# Mutating a nanobody against a TfoX family protein

The starting design is a 123-residue nanobody that lies across a helix and a neighboring strand of its target, a TfoX family protein from Sphingobacterium. All structures and binding effects described here come from computation rather than experiment.

Target sequence, possibly one domain of the protein: MAYNNELVNRVRERLSLEDNMEVEEKKMFSGLSFLVNGKMCINISHDNLMCRYNAELEDEVSGKKGFLPMMMKGKQLKGYCYVEPSGFQKSDDFEYWIKTCLDYNPSAKASKKKM

Starting nanobody: QVQLVESGGGLVQAGGSLRLSCAASESIDDTYFMGWFRQAPGPEREFVATISWLNGRTYYRNSVKGRFTISRDNAKNTVYLQMNNMKPEDTAVYYCAAKRFGIGTGEPWKNYWGQGTQVTVSS

A model of the two together, with the target as the first chain:
């Protein structure tokens, strides 16, 4: 199984409360991504959230329960993380991560690898 | 292409009740949320209540919890908003919304809006 359907539905329910936002769901990264206004915002990978966040918030974000840094070529890719289930079981914690991703999203750019 | 038709708006005294209805022109299935947003004079439309067609789960704006109830009639493709103990601050144009999510293929969610129905609460 590539992603937890209950978690996907939980994200759908939360995003449905937003006014006038373009949402796409794509199968990506062996999971399901929510693209908001054309930019990847949140992904569900197995039982984890994968989040994009403002890298300037690193000190705050990296101290949250369930935070796992995303590593690329031996370095942390700041501005991306995984969050384990312990980090979003409570409603307030789930809201924190969704809001963190949505708050960053207007500033996000479409990611493309350089050749 | 979904069209939404609201009804049930009007004038009510503070403490009174109204019931809004919104009928969809097409069958609504498990890929939809339906609900209500409202706009008082001002720039932003605010969330009021939604219901998931998949599992019937409901969500409410904090200021209406305990006073408003969203419900559905699947056979009629209709959502209702029962508004009790109404307050002047509930005065707004109420818009029905339907949101259809795509499942895993890159299809955008589709958003449908009604024309709006005026609700006015006099003190």
């Amino acid at each position: 199984m590539a992603y937890n359907n209950e978690l996907v539905n939980r994200v759908r329910e939360r995003l449905s409360l937003e006014d006038n936002m373009e949402v796409e769901e794509k199968k990506m990264f062996s999971g399901l991504s929510f693209l908001v206004n054309g930019k990847m915002c949140i992904n569900i990978s197995h039982d984890n959230l994968m989040c994009r966040y403002n890298a300037e918030l690193e000190d705050e974000v990296s101290g949250k329960k369930g935070f796992l840094p995303m590593m690329m070529k031996g370095k942390q890719l700041k501005g991306y993380c995984y969050v384990e289930p312990s980090g979003f079981q409570k409603s307030d914690d789930f809201e924190y991560w969704i809001k963190t991703c949505l708050d960053y999203n207007p500033s996000a750019k479409a990611s493309k690898k350089k050749m | 292409q979904v069209q939404l038709v609201e009804s049930g708006g009007g004038l009510v005294q503070a403490g009174g009740s109204l019931r809004l209805s919104c009928a969809a022109s097409e069958s609504i299935d498990d890929t939809y949320f339906m609900g209500w947003f409202r706009q008082a004079p001002g720039p932003e439309r605010e969330f009021v209540a939604t219901i998931s067609w998949l599992n019937g789960r409901t969500y409410y704006r904090n200021s209406v919890k305990g006073r408003f109830t969203i419900s559905r009639d699947n056979a009629k493709n209709t959502v209702y908003l029962q508004m009790n103990n109404m307050k002047p601050e509930d005065t707004a144009v109420y818009y029905c919304a339907a949101k259809r999510f795509g499942i895993g293929t890159g299809e955008p969610w589709k958003n449908y809006w009604g024309q709006g129905t005026q609700v006015t609460v006099s003190s």

Residues are numbered sequentially along each chain, not by an antibody scheme. The target's helix presents Arg12, Glu13, Ser16 and Leu17. The nanobody's Phe33, in CDR1, rests on this helix, while Asn55, Arg57 and Tyr59 in CDR2 gather around Glu13. Framework residues Phe37 and Phe47 cover Leu17. CDR3 pairs its backbone with the target's strand at Val23 and Glu25, and sets Trp109 between strand and helix.

Each design is made from, and compared with, the best one so far, called the template. Mutations are always in the nanobody.

## T50D, L54K and G106D

In CDR2, Thr50 grazes the target's Ser16 and Leu17, and Leu54 grazes its Asn9. Gly106, in CDR3, shares a backbone hydrogen bond with the target's Glu25.

Together, the mutations are predicted to be severely damaging, and no reliable binding pose emerges. Putting aspartates beside a hydrophobic leucine and an acidic strand may be costly, though the effects cannot be separated.

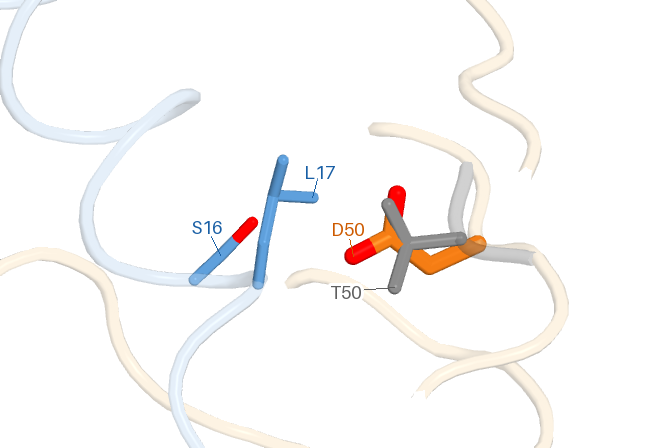
T50D laid onto the template's pose near Ser16 and Leu17, with the old side chain gray, the new one orange and target residues blue. Each close-up shows one of several predicted models, with close polar atoms joined by dashes; only those that persist from model to model count as bonds in the text.

## F33Y, G102W and I103F

Phe33 rests against the target's Arg12, Glu13 and Ser16. In CDR3, Gly102 brushes the target's Glu25, and Ile103 brushes both Arg12 and Glu25.

This design is far inferior by the score and cannot be placed confidently on the target. Every replacement is larger than the original, so crowding is a plausible cause.

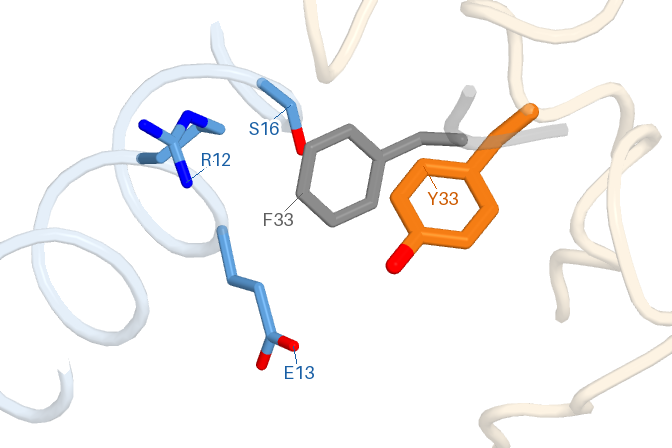
F33Y with the target's Arg12, Glu13 and Ser16.

## F33V, S52A and G102P

Phe33, on the helix, and Gly102, near the target's Glu25, change again. They are joined by Ser52 in CDR2, which has no lasting contact with the target.

The combination is predicted to be advantageous and becomes the template. Val33 only skims the target's Ser16, Ala52 lies against Glu13, and Pro102 makes no consistent contact. Elsewhere, the nanobody's Arg45 gains a salt bridge to Asp19, its Leu54 meets Asn9, and its Lys99 hydrogen-bonds to the Ser16 backbone. Less bulk may let the helix settle closer, and proline may stiffen CDR3, but no single mutation can take the credit.

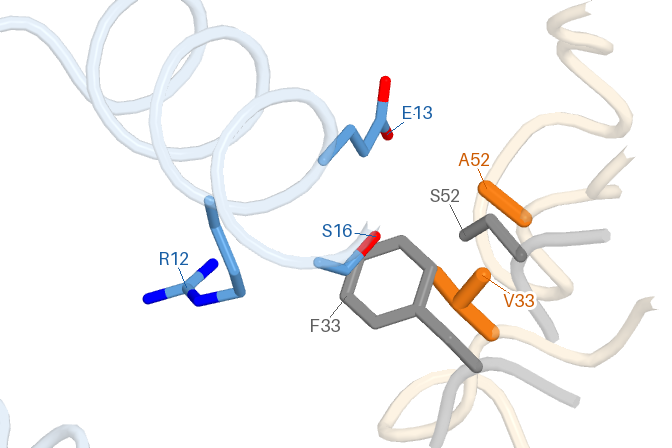
F33V and S52A with the target's Arg12, Glu13 and Ser16.

## Y59V

Tyr59 hydrogen-bonds to the target's Glu13 and lies against both Glu13 and Leu17.

Valine is inferior by the score. It keeps the Leu17 contact but loses Glu13, and the nanobody's Leu54 leaves Asn9. A short side chain probably cannot span both helix residues as the ring does.

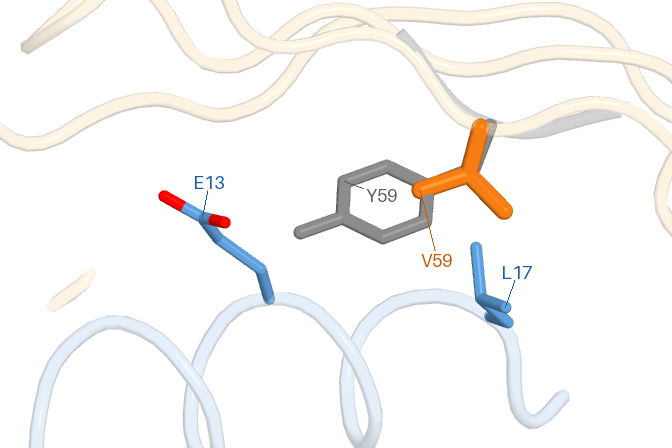
Y59V with the target's Glu13 and Leu17.

## Y59F, I103P and W109F

Tyr59 spans the target's Glu13 and Leu17, and Ile103 now leans on Arg12. Trp109 nestles among the target's Arg12, Leu15, Ser16, Val23 and Phe34, with a backbone hydrogen bond to Val23 and a further hydrogen bond to Glu25.

The prediction is heavy damage, with no dependable pose. Both phenylalanines remove a side-chain hydrogen-bond donor, and proline constrains the loop. Any of these could contribute.

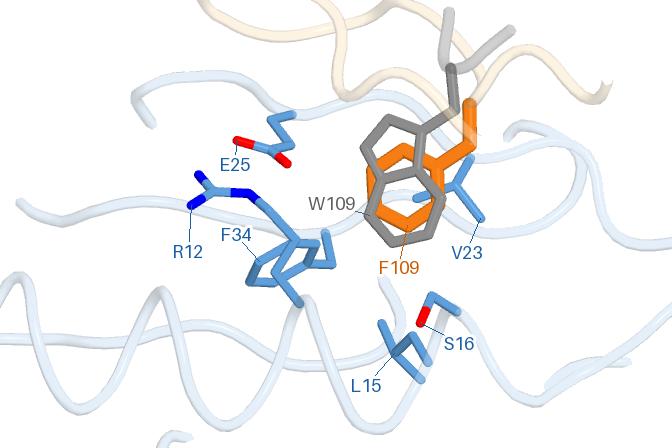
W109F laid onto the template's pose, with the target's Arg12, Leu15, Ser16, Val23, Glu25 and Phe34.

## L54Y, F101L and W109I

Leu54 touches the target's Asn9, Phe101 in CDR3 covers its Arg12 and Ser16, and Trp109 fills the pocket between helix and strand.

By the score this design is greatly inferior, and its position on the target is unresolved. Replacing both CDR3 rings with aliphatic side chains may leave too little flat surface against Arg12, although L54Y could also matter.

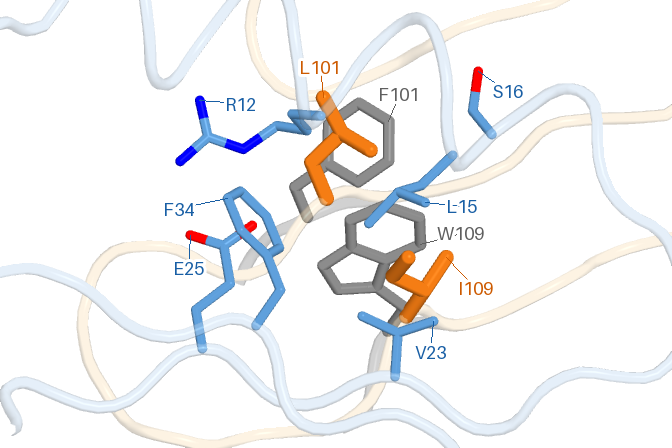
W109I and F101L laid onto the template's pose, with the target's Arg12, Leu15, Ser16, Val23, Glu25 and Phe34.

## F101Y

This mutation adds a hydroxyl to the ring that covers the target's Arg12 and Ser16.

It is predicted to be damaging. Tyr101 keeps only the Arg12 contact. The nanobody's Val33 moves against Ser16, while its Lys99 loses the hydrogen bond to that residue's backbone. The hydroxyl finds no target partner and may disturb how the ring sits.

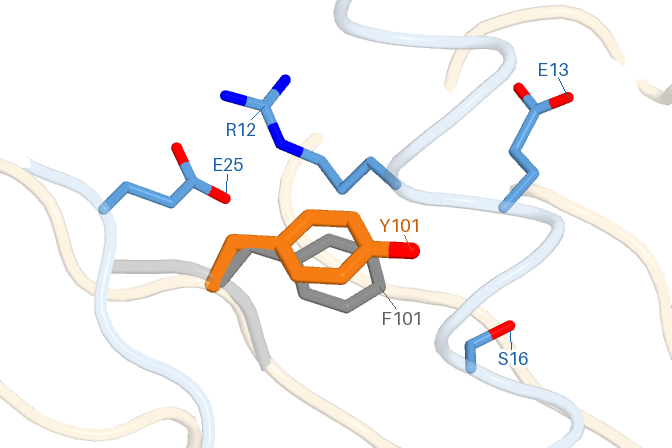
F101Y with the target's Arg12, Glu13, Ser16 and Glu25.

## G106D

In the current template, Gly106 makes only glancing contact with the target's Glu25.

Aspartate here is far inferior by the score. The pose shifts, Asp106 just grazes the target's Glu24, and the nanobody loses both Arg45's salt bridge to Asp19 and Leu54's contact with Asn9. The acidic strand may repel the new charge, or the loop may need a backbone shape that favors glycine.

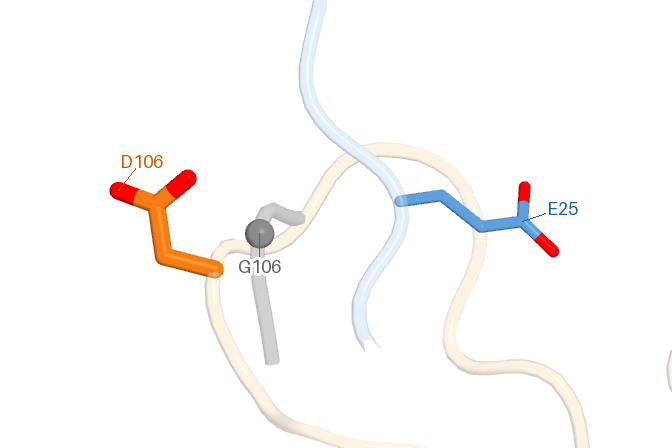
G106D with the target's Glu25.

## F101A

Alanine removes the ring that Phe101 holds against the target's Arg12 and Ser16.

The design is inferior by the score. Ala101 still touches Arg12 but not Ser16. The nanobody's Val33 and Arg57 gain packing against Ser16 and Glu13 respectively, while Leu54 loses Asn9. A methyl group probably covers the arginine less well than a ring.

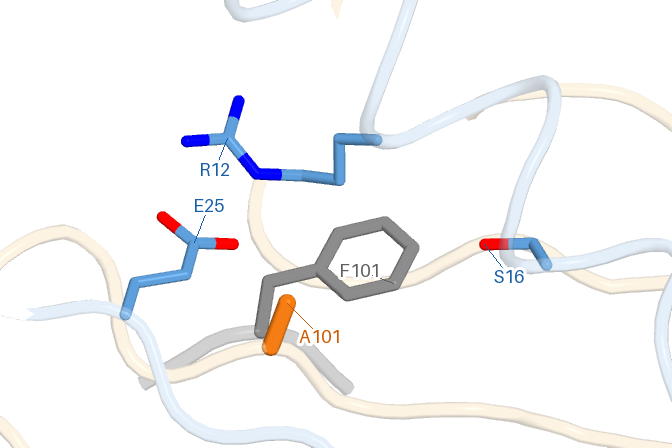
F101A with the target's Arg12, Ser16 and Glu25.

## Y59D, F101I and W109A

All of these positions hold aromatics: Tyr59 over the target's Glu13 and Leu17, Phe101 over Arg12 and Ser16, and Trp109 in the pocket.

The set is predicted to be very damaging and yields no trustworthy complex. It likely strips away too much packing surface, and it also brings a negative charge toward the target's Glu13.

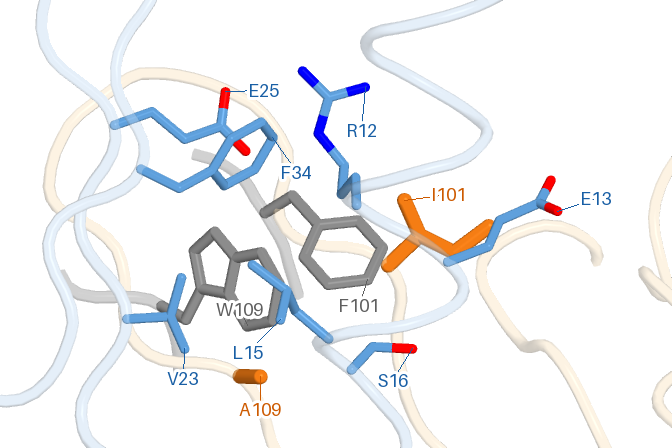
W109A and F101I with the target's Arg12, Glu13, Leu15, Ser16, Val23, Glu25 and Phe34.

## I103V, G106P and W109F

Within CDR3, Ile103 leans on the target's Arg12, Gly106 skims Glu25, and Trp109 bridges helix and strand.

The result is far inferior by the score, with no well-defined pose. Proline lacks a backbone NH and could distort the loop beside the strand, while the smaller ring may underfill the pocket. Their shares of the loss are unknown.

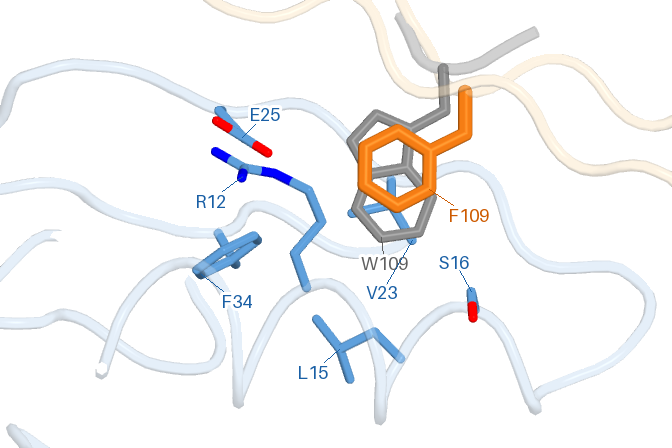
W109F with the target's Arg12, Leu15, Ser16, Val23, Glu25 and Phe34.

## R57T, Y59F and G106R

Arg57 forms a salt bridge with the target's Glu13, which Tyr59 also hydrogen-bonds. Gly106 sits near the target's Glu25.

Severe damage is predicted, and the nanobody finds no convincing placement. Glu13 probably suffers from losing polar partners. Arginine at 106 would seem to suit the acidic strand, but it does not rescue this combination.

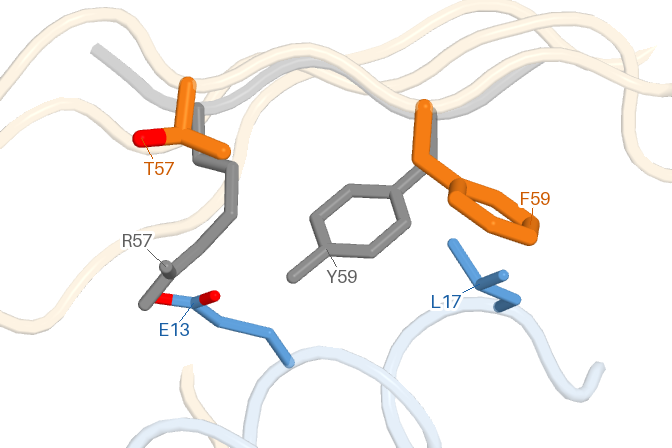
Y59F and R57T laid onto the template's pose, with the target's Glu13 and Leu17.

## P108G

Pro108, just before the CDR3 tryptophan, rests against the target's Glu24.

Glycine is superior by the score, and this design becomes the template. Gly108 itself only brushes Val23 and Glu24. The nanobody's Val33 gains contact with the target's Ser16, and Phe37 and Arg45 close against Asp19. Meanwhile, Lys99 loses its hydrogen bond to Ser16, Phe101 leaves Ser16, and Ile103 leaves Arg12. These trades do not clearly explain the gain, but removing proline's constraint may let CDR3 fit the strand more comfortably.

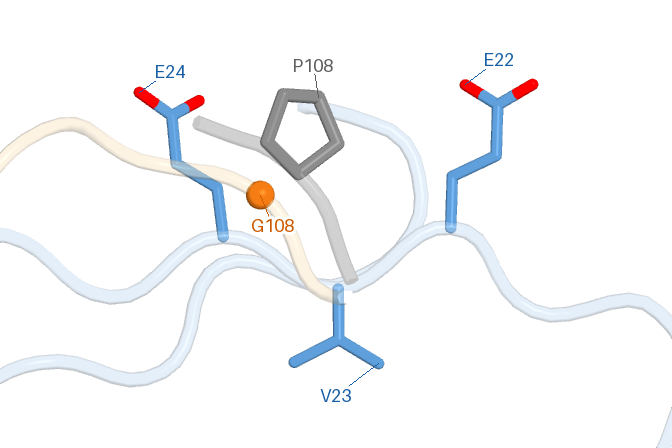
P108G with the target's Glu22, Val23 and Glu24.

## W109F

Trp109 now lies against the target's Arg12, Leu15, Ser16, Val23, Glu25 and Phe34, and still hydrogen-bonds to Val23 and Glu25.

On its own, this mutation is predicted to be highly damaging. Phe109 retains Arg12 and Val23, including the backbone bond, but loses the rest. Although the nanobody's Phe101 regains Ser16, Arg45 loses its salt bridge to Asp19, Pro102 its backbone bond to Arg12, and Thr105 its packing against Lys27. Tryptophan's larger ring and its NH donor both appear to suit this pocket.

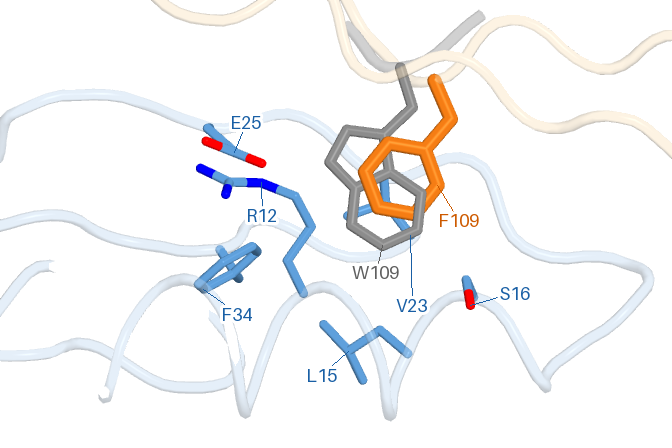
W109F with the target's Arg12, Leu15, Ser16, Val23, Glu25 and Phe34.

## F101V

In this template, Phe101 lies against the target's Arg12 alone.

Valine proves much inferior by the score. It still touches Arg12, but neighboring Pro102 loses its backbone bond to Arg12 and its contact with Glu25, and Arg45 packs less against Asp19. Since tyrosine and alanine also keep Arg12 yet fall short, phenylalanine's particular shape probably matters, perhaps by positioning the loop.

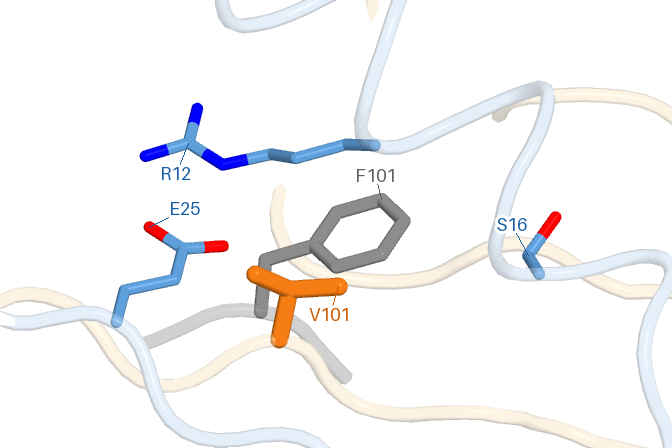
F101V with the target's Arg12, Ser16 and Glu25.

## E107N

Glu107, in CDR3, pairs backbone to backbone with the target's Glu25.

Asparagine is predicted to be tolerated, with essentially no change, so the template stays. Asn107 keeps the bond and adds contact with the target's Lys26. However, the nanobody's Thr105 loses its packing against Lys27, and Gly106 loses a backbone bond to Glu25. A main-chain interaction plausibly leaves some freedom in the side chain.

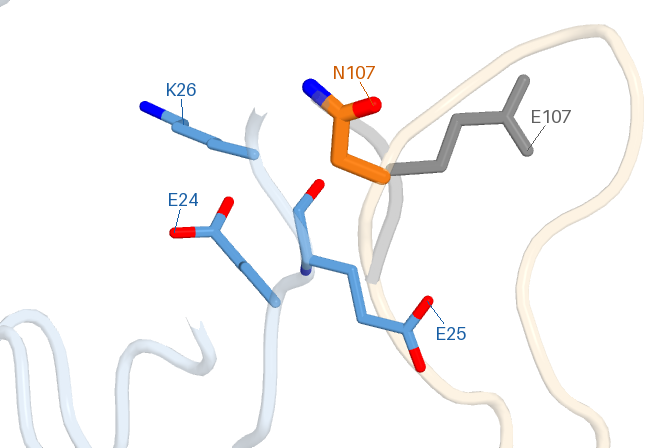
E107N with the target's Glu24, Glu25 and Lys26.

## T31S, T105S and W109F

Thr31, in CDR1, has no persistent target contact. Thr105 lies against the target's Lys27 and hydrogen-bonds to its backbone, and Trp109 occupies the pocket.

This design is inferior by the score, though less so than W109F alone. Ser31 stays clear of the target, and Ser105 preserves the Lys27 interactions. Phe109 keeps most of the pocket contacts but loses Ser16 and the hydrogen bond to Glu25. At the target's Ser16, the nanobody's Lys99 and Phe101 regain interactions while Val33 withdraws. The serines may help the loop accommodate phenylalanine, which still cannot donate tryptophan's side-chain hydrogen bond.

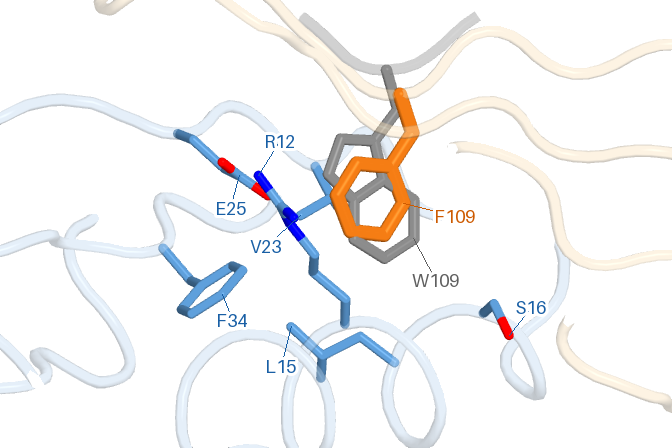
W109F with the target's Arg12, Leu15, Ser16, Val23, Glu25 and Phe34.

## R100K, T105S and G108K

Arg100, in CDR3, makes no regular contact with the target. Thr105 holds the target's Lys27, and Gly108 skims Val23 and Glu24.

These mutations are predicted to be advantageous and are carried into a new template. Lys100 remains out of contact, and Ser105 keeps the Lys27 interactions. Lys108 lies along the target's Glu22 and Glu24 and forms a salt bridge with Glu22. A long, positive side chain on this acidic strand is the likeliest explanation, although it is not tested alone.

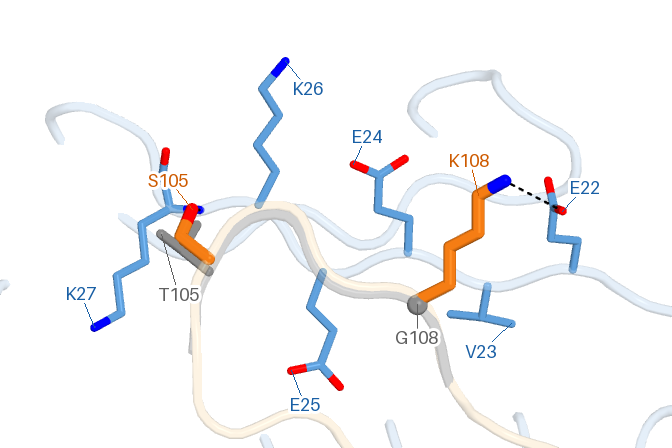
T105S and G108K with the target's strand from Glu22 to Lys27.

## T50I, Y59K and F101D

Thr50 now rests against the target's Leu17, Tyr59 covers Glu13 and Leu17, and Phe101 lies on Arg12.

The design is far inferior by the score, and no credible pose is found. Lysine near Glu13 and aspartate near Arg12 look complementary, but charge may be a poor substitute for ring packing. The larger Ile50 could also interfere.

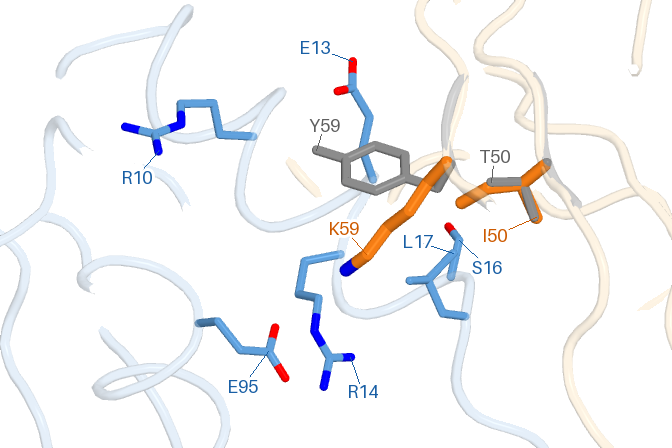
Y59K and T50I laid onto the template's pose, with the target's Arg10, Glu13, Arg14, Ser16, Leu17 and Glu95.

## The resulting design

The best design overall comes from R100K, T105S and G108K. Relative to the start, it carries F33V, S52A, R100K, G102P, T105S and P108K. It is far superior to the starting design by the score, and its interface is predicted with confidence.

Final nanobody: QVQLVESGGGLVQAGGSLRLSCAASESIDDTYVMGWFRQAPGPEREFVATIAWLNGRTYYRNSVKGRFTISRDNAKNTVYLQMNNMKPEDTAVYYCAAKKFPIGSGEKWKNYWGQGTQVTVSS

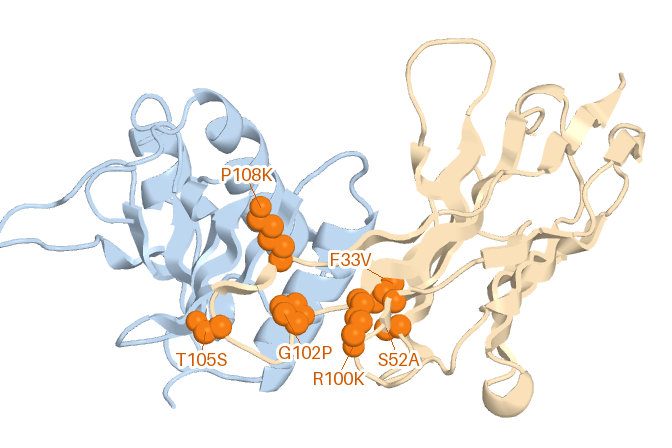
The whole final complex, with the target pale blue, the nanobody pale orange and side chains that differ from the start as orange spheres.

## What this target wants from a binder

The predictions favor aromatic side chains along the target's helix: tryptophan at binder position 109, reaching toward Leu15, Val23 and Phe34 and hydrogen-bonding to Glu25; phenylalanine at 101, over Arg12; and tyrosine at 59, across Glu13 and Leu17. The binder's Phe37, Phe47 and Thr50 also cover Leu17. Small side chains at 33 and 52 and proline at 102 are favored as a group.

In the modelled complex, the target's acidic residues meet positive partners from the binder: Arg57 at Glu13, supported by Asn55; Arg45 at Asp19; and Lys108 at Glu22. The target's strand pairs with the CDR3 backbone, where the predictions favor glycine at 106 and accept glutamate or asparagine at 107. Either serine or threonine at 105 can hold the target's Lys27.

The predictions argue against shrinking the rings at 59, 101 or 109, adding a hydroxyl at 101, placing aspartate at 106, or keeping proline at 108.